Q: What chemical problem does this site pose for a binder?

A: The target is a carrier domain-containing protein from Gammaproteobacteria, possibly just one domain of it. The site is mostly helical and mixes greasy side chains with charged ones, so a binder has to cover the former without burying the latter unpartnered. The structures and every effect on binding discussed here are computed, not measured.

Q: The binder is a nanobody, and residue numbers simply run along each chain, with no antibody scheme.

Target: MSDKMTQVRITDFILDRLSAQTHQPKENIDIQLPLANYGVDSIHALSLCAELEEWLNIEIEPTIAWDYPTIAQMAEFLESEVTAASR

Starting binder: QVQLQESGGGLVQPGGSLRLSCAASGDISSIDAVGWYRQAPGHQRELVAVKTRHGYELYTESVKGRFTISRDNARKMVYLQMNSLKPEDTAVYYCNAVTEPSPAYLGDYEDYWGQGTQVTVSS

Predicted starting complex, target first:
């Protein structure tokens, strides 16, 4: 129904995973800064993409973390992909 | 299954306040996010506020600082506190819940809606 609700839920999922991976509270993670600012390496980025692919039930190119390097950008792109897949 | 029932709408003067309530029943433990939407005549239904299971909140720009979404899990209630109401806030307000019956798939989510409650702001 609402693409904004989906985007918020994706944002929250990514924040929750990064909080766990980086041992930082979600409040300290800025969704407008690149993931690399929080020490996310390529293995963590690939793991995140794999978790998102399973959760969203869509195919996700592993390069999206480089193409959309902030949480906000990634969530917006992924919401558009989820919407397109549901037609 | 989740059932939602809104209450608390009504007629109020500009600058006034209302608190909308949404009683949830059924399998509320599967709720991943709750939200409030509104629809004015001739307009599309728009998101007003969201609160996720992990506490992330988002508000549409026109209500920021005036509206507050909250959730009381013990009472199975969702609230929207609306302060400093303006005529442009006049709409039918809908409670929404999104469930994730399987944590494996976002695409398998289910939307649940209340019947709506009218809020009218006029002098």
């Amino acid at each position: 129904m609402s693409d904004k609700m989906t985007q918020v839920r994706i944002t929250d999922f990514i924040l929750d995973r990064l909080s766990a991976q980086t041992h930082q509270p979600k409040e300290n993670i800025d969704i407008q800064l690149p993931l690399a600012n929080y020490g996310v390496d390529s293995i963590h980025a690939l793991s995140l993409c794999a978790e998102l692919e399973e959760w969203l039930n869509i195919e996700i190119e592993p390069t999206i973390a480089w193409d959309y390097p902030t949480i906000a950008q990634m969530a917006e792109f992924l919401e558009s992909e989820v919407t397109a897949a549901s037609r | 299954q989740v059932q939602l029932q809104e209450s608390g709408g009504g007629l109020v003067q500009p600058g006034g306040s209302l608190r909308l309530s949404c009683a949830a029943s059924g399998d509320i433990s599967s709720i991943d996010a709750v939200g409030w939407y509104r629809q004015a005549p001739g307009h599309q239904r728009e998101l007003v506020a969201v609160k996720t299971r992990h506490g992330y909140e988002l508000y549409t720009e026109s209500v920021k600082g005036r509206f507050t979404i909250s959730r009381d899990n013990a009472r199975k209630m969702v609230y929207l506190q609306m302060n400093s109401l303006k005529p442009e806030d006049t709409a039918v307000y809908y409670c929404n819940a999104v469930t994730e019956p399987s944590p494996a798939y976002l695409g398998d989510y289910e939307d649940y809606w209340g019947q709506g409650t009218q809020v009218t702001v006029s002098s």

In the first round, does Asp32Gly in the binder's CDR1 weaken the interaction?

A: Yes, it is predicted to weaken it. Glycine removes a negative charge and loosens the backbone, but neither this variant nor the starting binder has a reliable pose, so no contact explains the result.

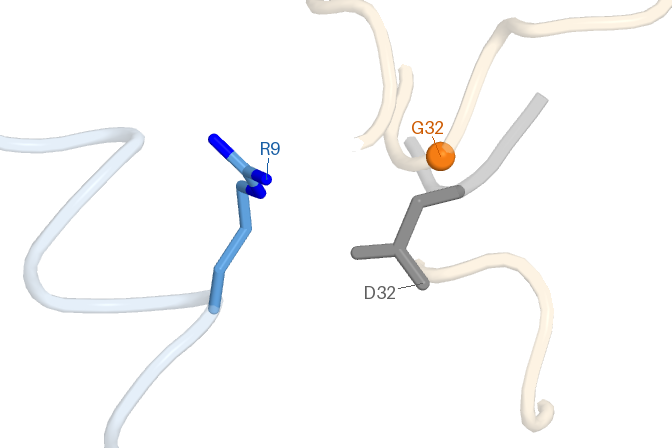
Asp32Gly beside the target's Arg9, with the old side chain in gray, the new one in orange and target residues in blue. Dashes in these pictures mark polar contacts in a single prediction; some don't hold up in repeat predictions, and the text doesn't count them.

Q: Do Asp32Arg and Ala33Thr in CDR1, with Thr52Leu in CDR2, undermine the starting design?

A: Yes, in the prediction they do. They reverse a charge, add a branched side chain and replace a hydroxyl with hydrocarbon. The placement stays uncertain, so none can be singled out.

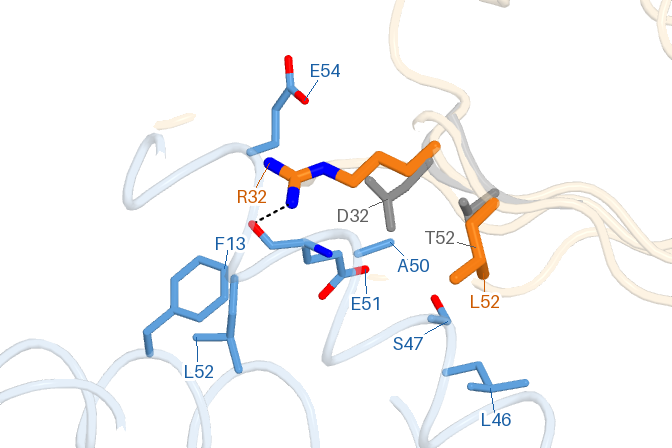
Asp32Arg and Thr52Leu near the target's Phe13, Leu46 and Glu51, with the old binder laid onto the new pose.

Q: Does the variant with Gly35Ala in CDR1 and Thr52Val lose affinity?

A: Yes, predicted affinity is lost. Alanine adds a methyl group, and valine keeps threonine's shape without its hydroxyl. There is still no dependable complex to show which matters.

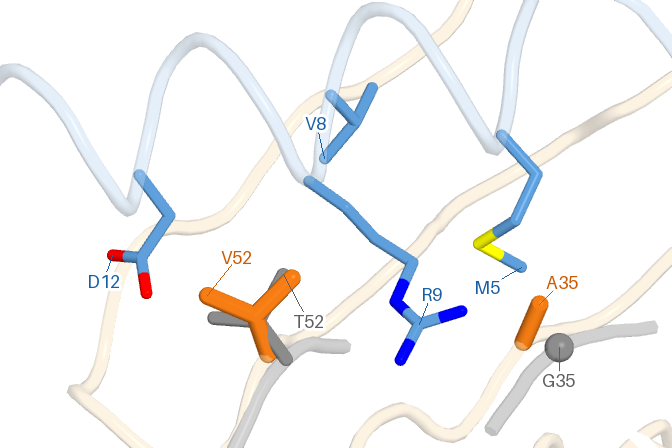
Thr52Val and Gly35Ala with the target's Met5, Val8, Arg9 and Asp12.

Q: Does Thr52Asn, with Leu106Met and Tyr109Ile in CDR3, cost us anything?

A: Yes, modelled binding is lost. Position 52 stays polar, 106 becomes more flexible and 109 loses its ring, but the binder finds no settled position.

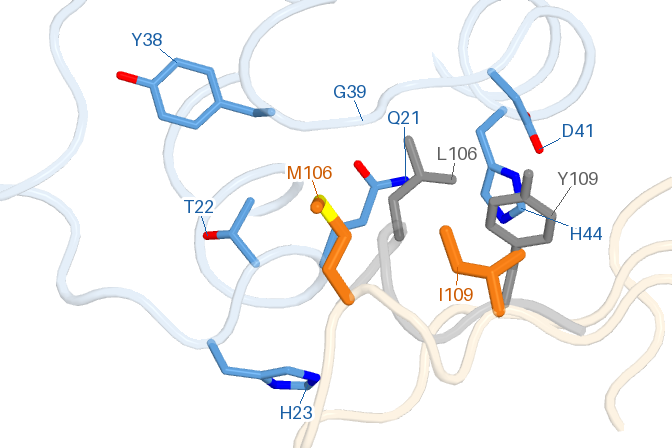
Leu106Met and Tyr109Ile near the target's His23, Tyr38 and His44, with the old binder laid onto the new pose.

Q: With Asp32Ser, Glu57Thr and Glu100Thr, one in each CDR, does the binder hold more tightly?

A: No, binding is expected to be weaker. Each mutation trades an acid for a small neutral side chain. The charges may be useful, though without a trustworthy pose that is a guess.

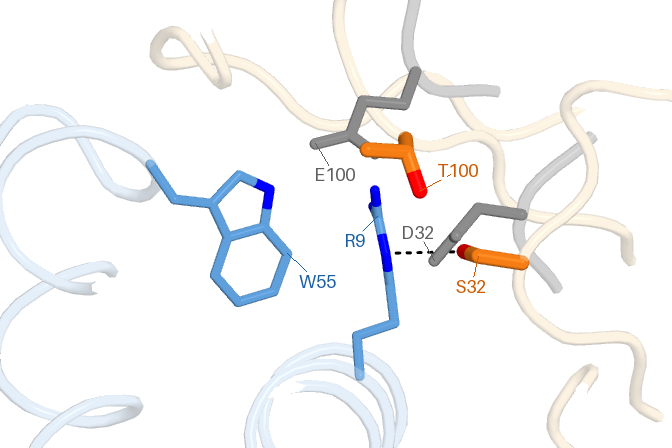
Glu100Thr and Asp32Ser with the target's Arg9 and Trp55.

Q: Do Val50Arg in CDR2 and Leu106Tyr weaken the interaction?

A: Yes, the computed interaction weakens. Both put larger, more polar groups in place of hydrocarbon, and the docking remains too uncertain to say why. The starting binder is still the working design.

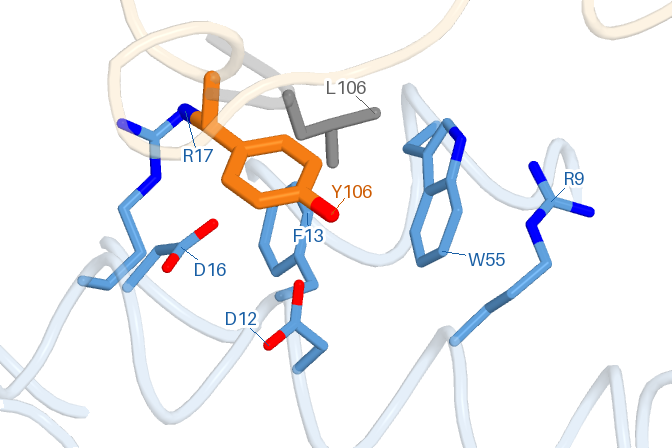
Leu106Tyr near the target's Arg9, Phe13 and Trp55, with the old binder laid onto the new pose.

Q: Does Leu58Tyr in CDR2 undermine the working design?

A: No, it builds on it, with a large predicted gain. A confident pose now appears, with Tyr58 lying against the target's Lys4 and Val8. A broad ring can cover both valine's methyl groups and the hydrocarbon stem of lysine, which plausibly anchors the binder on this helix. The mutation is carried forward.

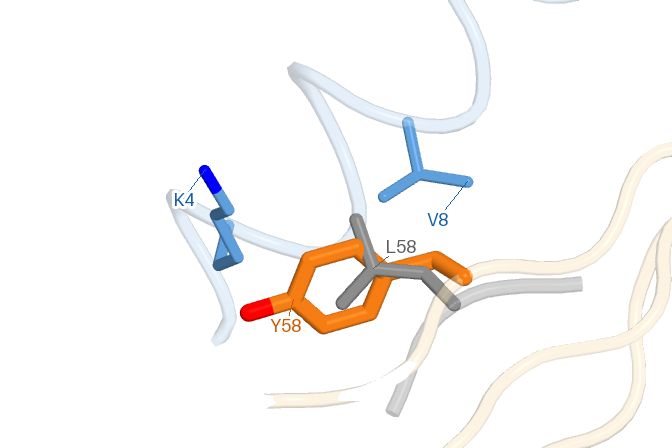
Leu58Tyr with the target's Lys4 and Val8.

Q: Does the variant with Ala33Tyr and Leu106Phe lose affinity?

A: No, it gains predicted affinity, and both mutations enter the working design. Leu106 lay against the target's Trp55, Leu56 and Val82, with a backbone-to-backbone hydrogen bond to Trp55. Phe106 keeps all that, reaches the target's Thr6 and Arg9, and hydrogen bonds to Arg9 through its backbone. Tyr33 rests on Arg9 as alanine did, while the binder's Asp32 loses its salt bridge to that arginine. Fuller filling of the greasy patch may explain the gain, but the mutations came together.

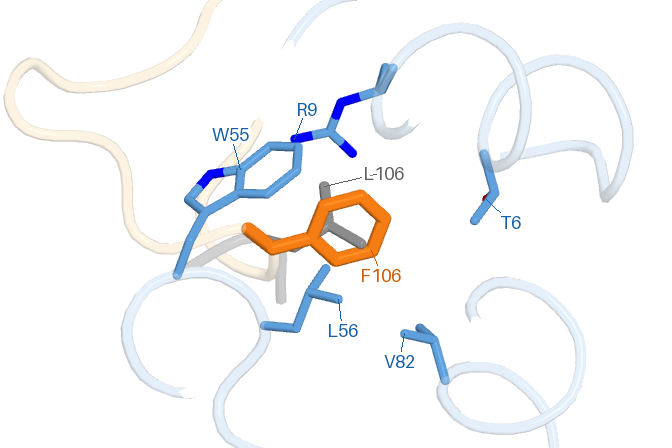
Leu106Phe with the target's Thr6, Arg9, Trp55, Leu56 and Val82.

Q: Do Tyr56His in CDR2 and Tyr105Leu in CDR3 cost us anything?

A: Yes, a great deal of predicted binding is lost. Tyr56 covered the target's Val8, Thr11 and Leu15, whereas the smaller, more polar histidine meets Leu15 and Lys26. Leu105 gives up tyrosine's contact with the target's Asn57 and only grazes its Glu54 and Trp55. The binder's Thr52 and His54 also lose their hydrogen bonds to the target's Asp12, and a new one from Tyr33 apparently does not compensate.

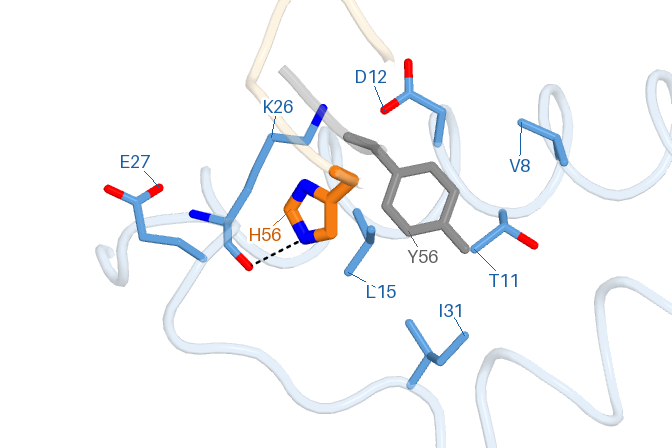
Tyr56His with the target's Val8, Thr11, Leu15 and Lys26.

Q: Does the variant with Tyr33Phe, Phe106Met and Tyr109Arg bind more tightly?

A: No, modelled binding is much weaker, and the pose shifts. Phe33 stays on the target's Arg9 and adds Met5, but Met106 has no lasting contact where phenylalanine had many. Tyr109 sat on the target's Met1, while arginine merely brushes its Asp3 and Met5. The vacated patch around 106 is a likely cause, though it is not isolated.

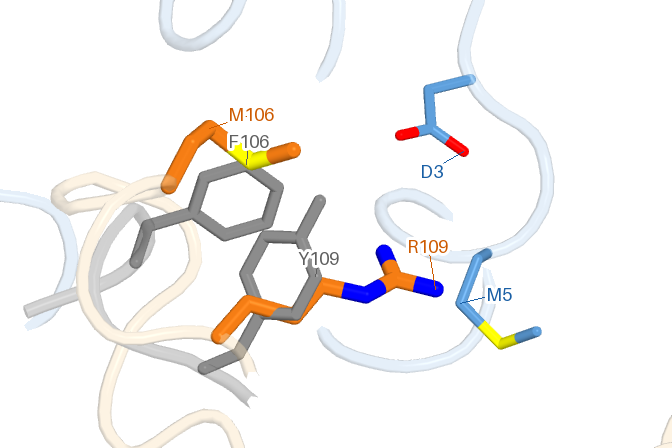
Phe106Met and Tyr109Arg near the target's Asp3 and Met5, with the old binder laid onto the new pose.

Q: Do Tyr56Val and Tyr105Arg weaken the interaction?

A: Yes, they are predicted to weaken it. Valine seems too short to span tyrosine's stretch of helix and hardly reaches the target's Leu15. Arg105 leaves the target's Asn57 and skims its Arg9 and Trp55. Again the binder's Thr52 and His54 stop hydrogen bonding to the target's Asp12, suggesting that Tyr56 may help hold CDR2 in place.

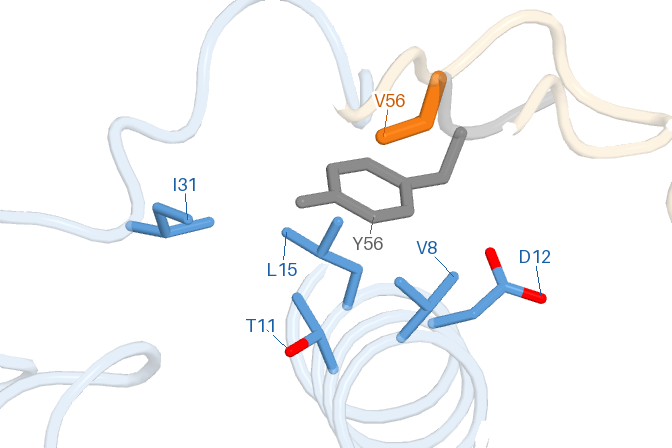
Tyr56Val with the target's Val8, Thr11, Asp12 and Leu15.

Q: Do Tyr33Ala, Tyr105Ser and Phe106Leu undermine the working design?

A: Yes, in the prediction they do. Ala33 still touches the target's Arg9, and the salt bridge from the binder's Asp32 returns. But Leu106, while keeping the target's Trp55, Leu56 and Val82, lets go of its Thr6 and Arg9, and little Ser105 loses its Asn57. The restored charge pair seems not to repay the lost ring contacts.

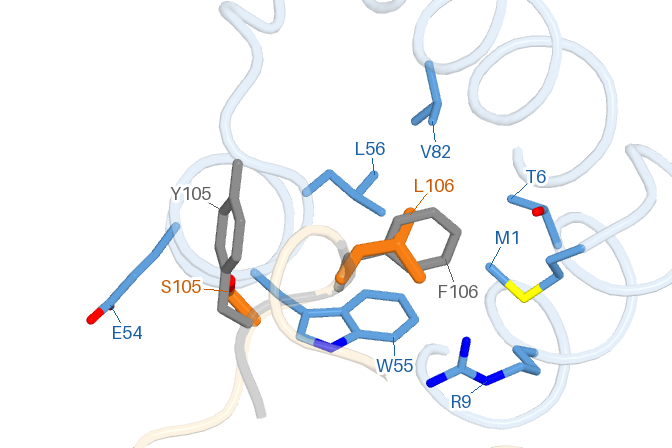
Phe106Leu and Tyr105Ser with the target's Thr6, Arg9, Trp55, Leu56 and Val82.

Q: Does the variant with Tyr56Thr and Phe106Gln lose affinity?

A: Yes, predicted affinity falls sharply, and there is no longer a reliable pose. The rings that covered the target's Val8 and Leu15, and its Trp55, Leu56 and Val82, both become smaller polar groups. These presumably suit greasy surfaces poorly, though the loss cannot be divided between them.

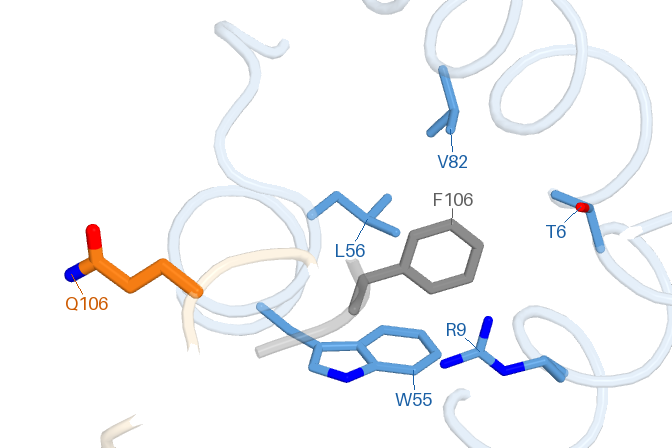
Phe106Gln with the target's Arg9, Trp55, Leu56 and Val82, with the variant laid onto the earlier design's pose.

Q: Do Glu100Asp and Tyr105Gln, both in CDR3, cost us anything?

A: Yes, computed binding is lost. Aspartate keeps glutamate's salt bridge to the target's Arg9 despite being shorter. Gln105 only brushes the target's Glu54, Trp55 and Asn57, where tyrosine rested against Asn57. That lighter contact could matter, but so could a less comfortable salt bridge.

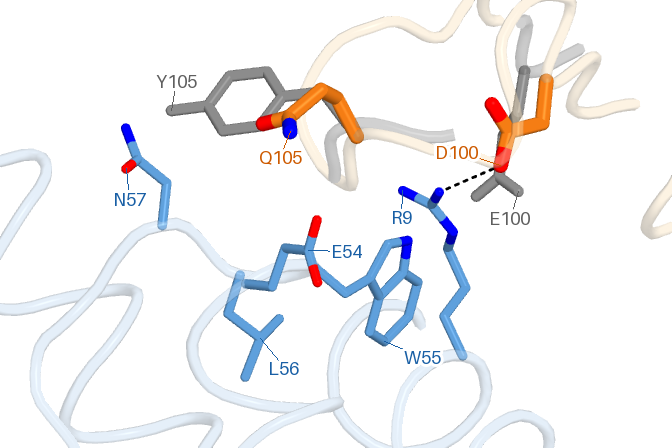
Tyr105Gln and Glu100Asp with the target's Arg9, Glu54, Trp55 and Asn57.

Q: Does the Tyr58Arg variant bind more tightly?

A: No, binding is expected to be far weaker. Arginine still lies on the target's Val8, but the binder's Thr52 and His54 lose their hydrogen bonds to the target's Asp12, which Tyr33 picks up instead. A flexible positive side chain near the target's Lys4 may seat CDR2 badly. Since leucine also fared much worse than tyrosine here, the ring itself probably matters.

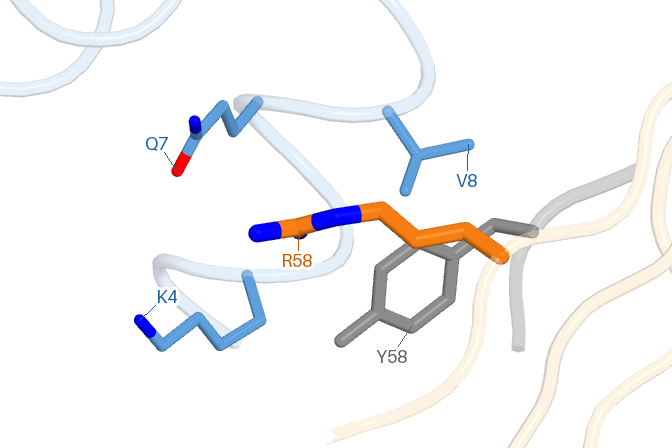
Tyr58Arg with the target's Lys4, Gln7 and Val8.

Q: Do Tyr33Phe and Phe106Pro weaken the interaction?

A: Yes, the modelled interaction weakens greatly, and the placement becomes uncertain. Position 33, which rested on the target's Arg9, loses only a hydroxyl. Proline removes the aromatic ring at 106, constrains the loop and has no backbone NH, which could break the hydrogen bond to the target's Trp55. That makes it the likelier cause, though neither mutation appears alone.

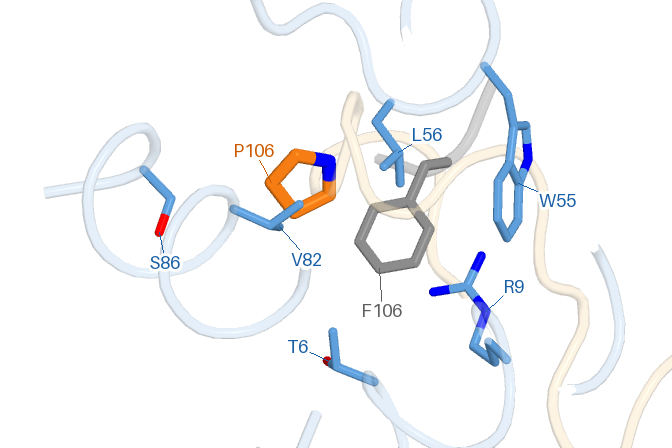
Phe106Pro with the target's Arg9, Trp55, Leu56 and Val82, with the variant laid onto the earlier design's pose.

Q: Do Tyr33Ala, Thr52Ser and, in CDR3, Ala104Gly undermine the working design?

A: No, they are predicted to build on it, and all are kept. Ala33 still meets the target's Arg9, and the binder's Asp32 regains its salt bridge there, perhaps because the ring had crowded it out. Ser52 stays against the target's Asp12 without threonine's hydrogen bond, while the binder's His54 adds one through its backbone. Gly104, like alanine, only grazes the target, and Phe106 loses its backbone hydrogen bond to Arg9. Smaller side chains may let the loops settle better, but the credit cannot be assigned.

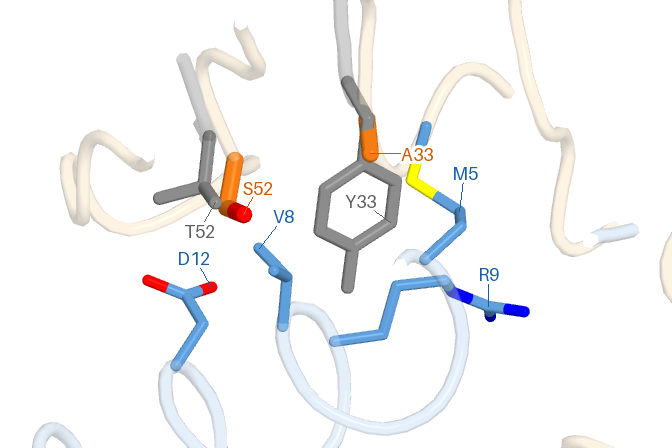
Tyr33Ala and Thr52Ser with the target's Met5, Val8, Arg9 and Asp12.

Q: Which design comes out best overall?

A: That last one, with a confident interface and far better predicted binding than the start. It carries Thr52Ser, Leu58Tyr, Ala104Gly and Leu106Phe.

Final binder: QVQLQESGGGLVQPGGSLRLSCAASGDISSIDAVGWYRQAPGHQRELVAVKSRHGYEYYTESVKGRFTISRDNARKMVYLQMNSLKPEDTAVYYCNAVTEPSPGYFGDYEDYWGQGTQVTVSS

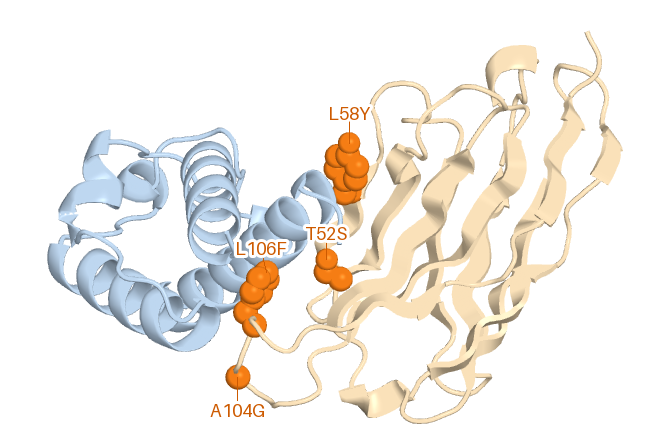
The whole final complex, with the target in pale blue, the binder in pale orange and side chains that differ from the start as orange spheres.

Q: What does this target want from a binder?

A: The predictions favor aromatic rings on its greasy patches. The clearest case is the binder's Tyr58, on the target's Lys4 and Val8. Less directly, they favor Tyr56 along the target's Val8, Thr11 and Leu15, and Phe106 against its Trp55, Leu56 and Val82, with the backbone free to hydrogen bond to Trp55.

Between those patches, the target's Arg9 pairs with the binder's acidic Asp32 and Glu100, and its Asp12 takes hydrogen bonds from the binder's His54 and the backbone of Tyr56. Small residues at binder positions 33, 52 and 104 are favored as a set. The binder's Leu47, Val50 and Val98 add hydrocarbon cover over the target's Met5.

The predictions argue against arginine at binder position 58 and against giving up the rings at 56 and 106. Every variant replacing the binder's Tyr105 also does worse, though always alongside other mutations, so keeping it is the cautious choice.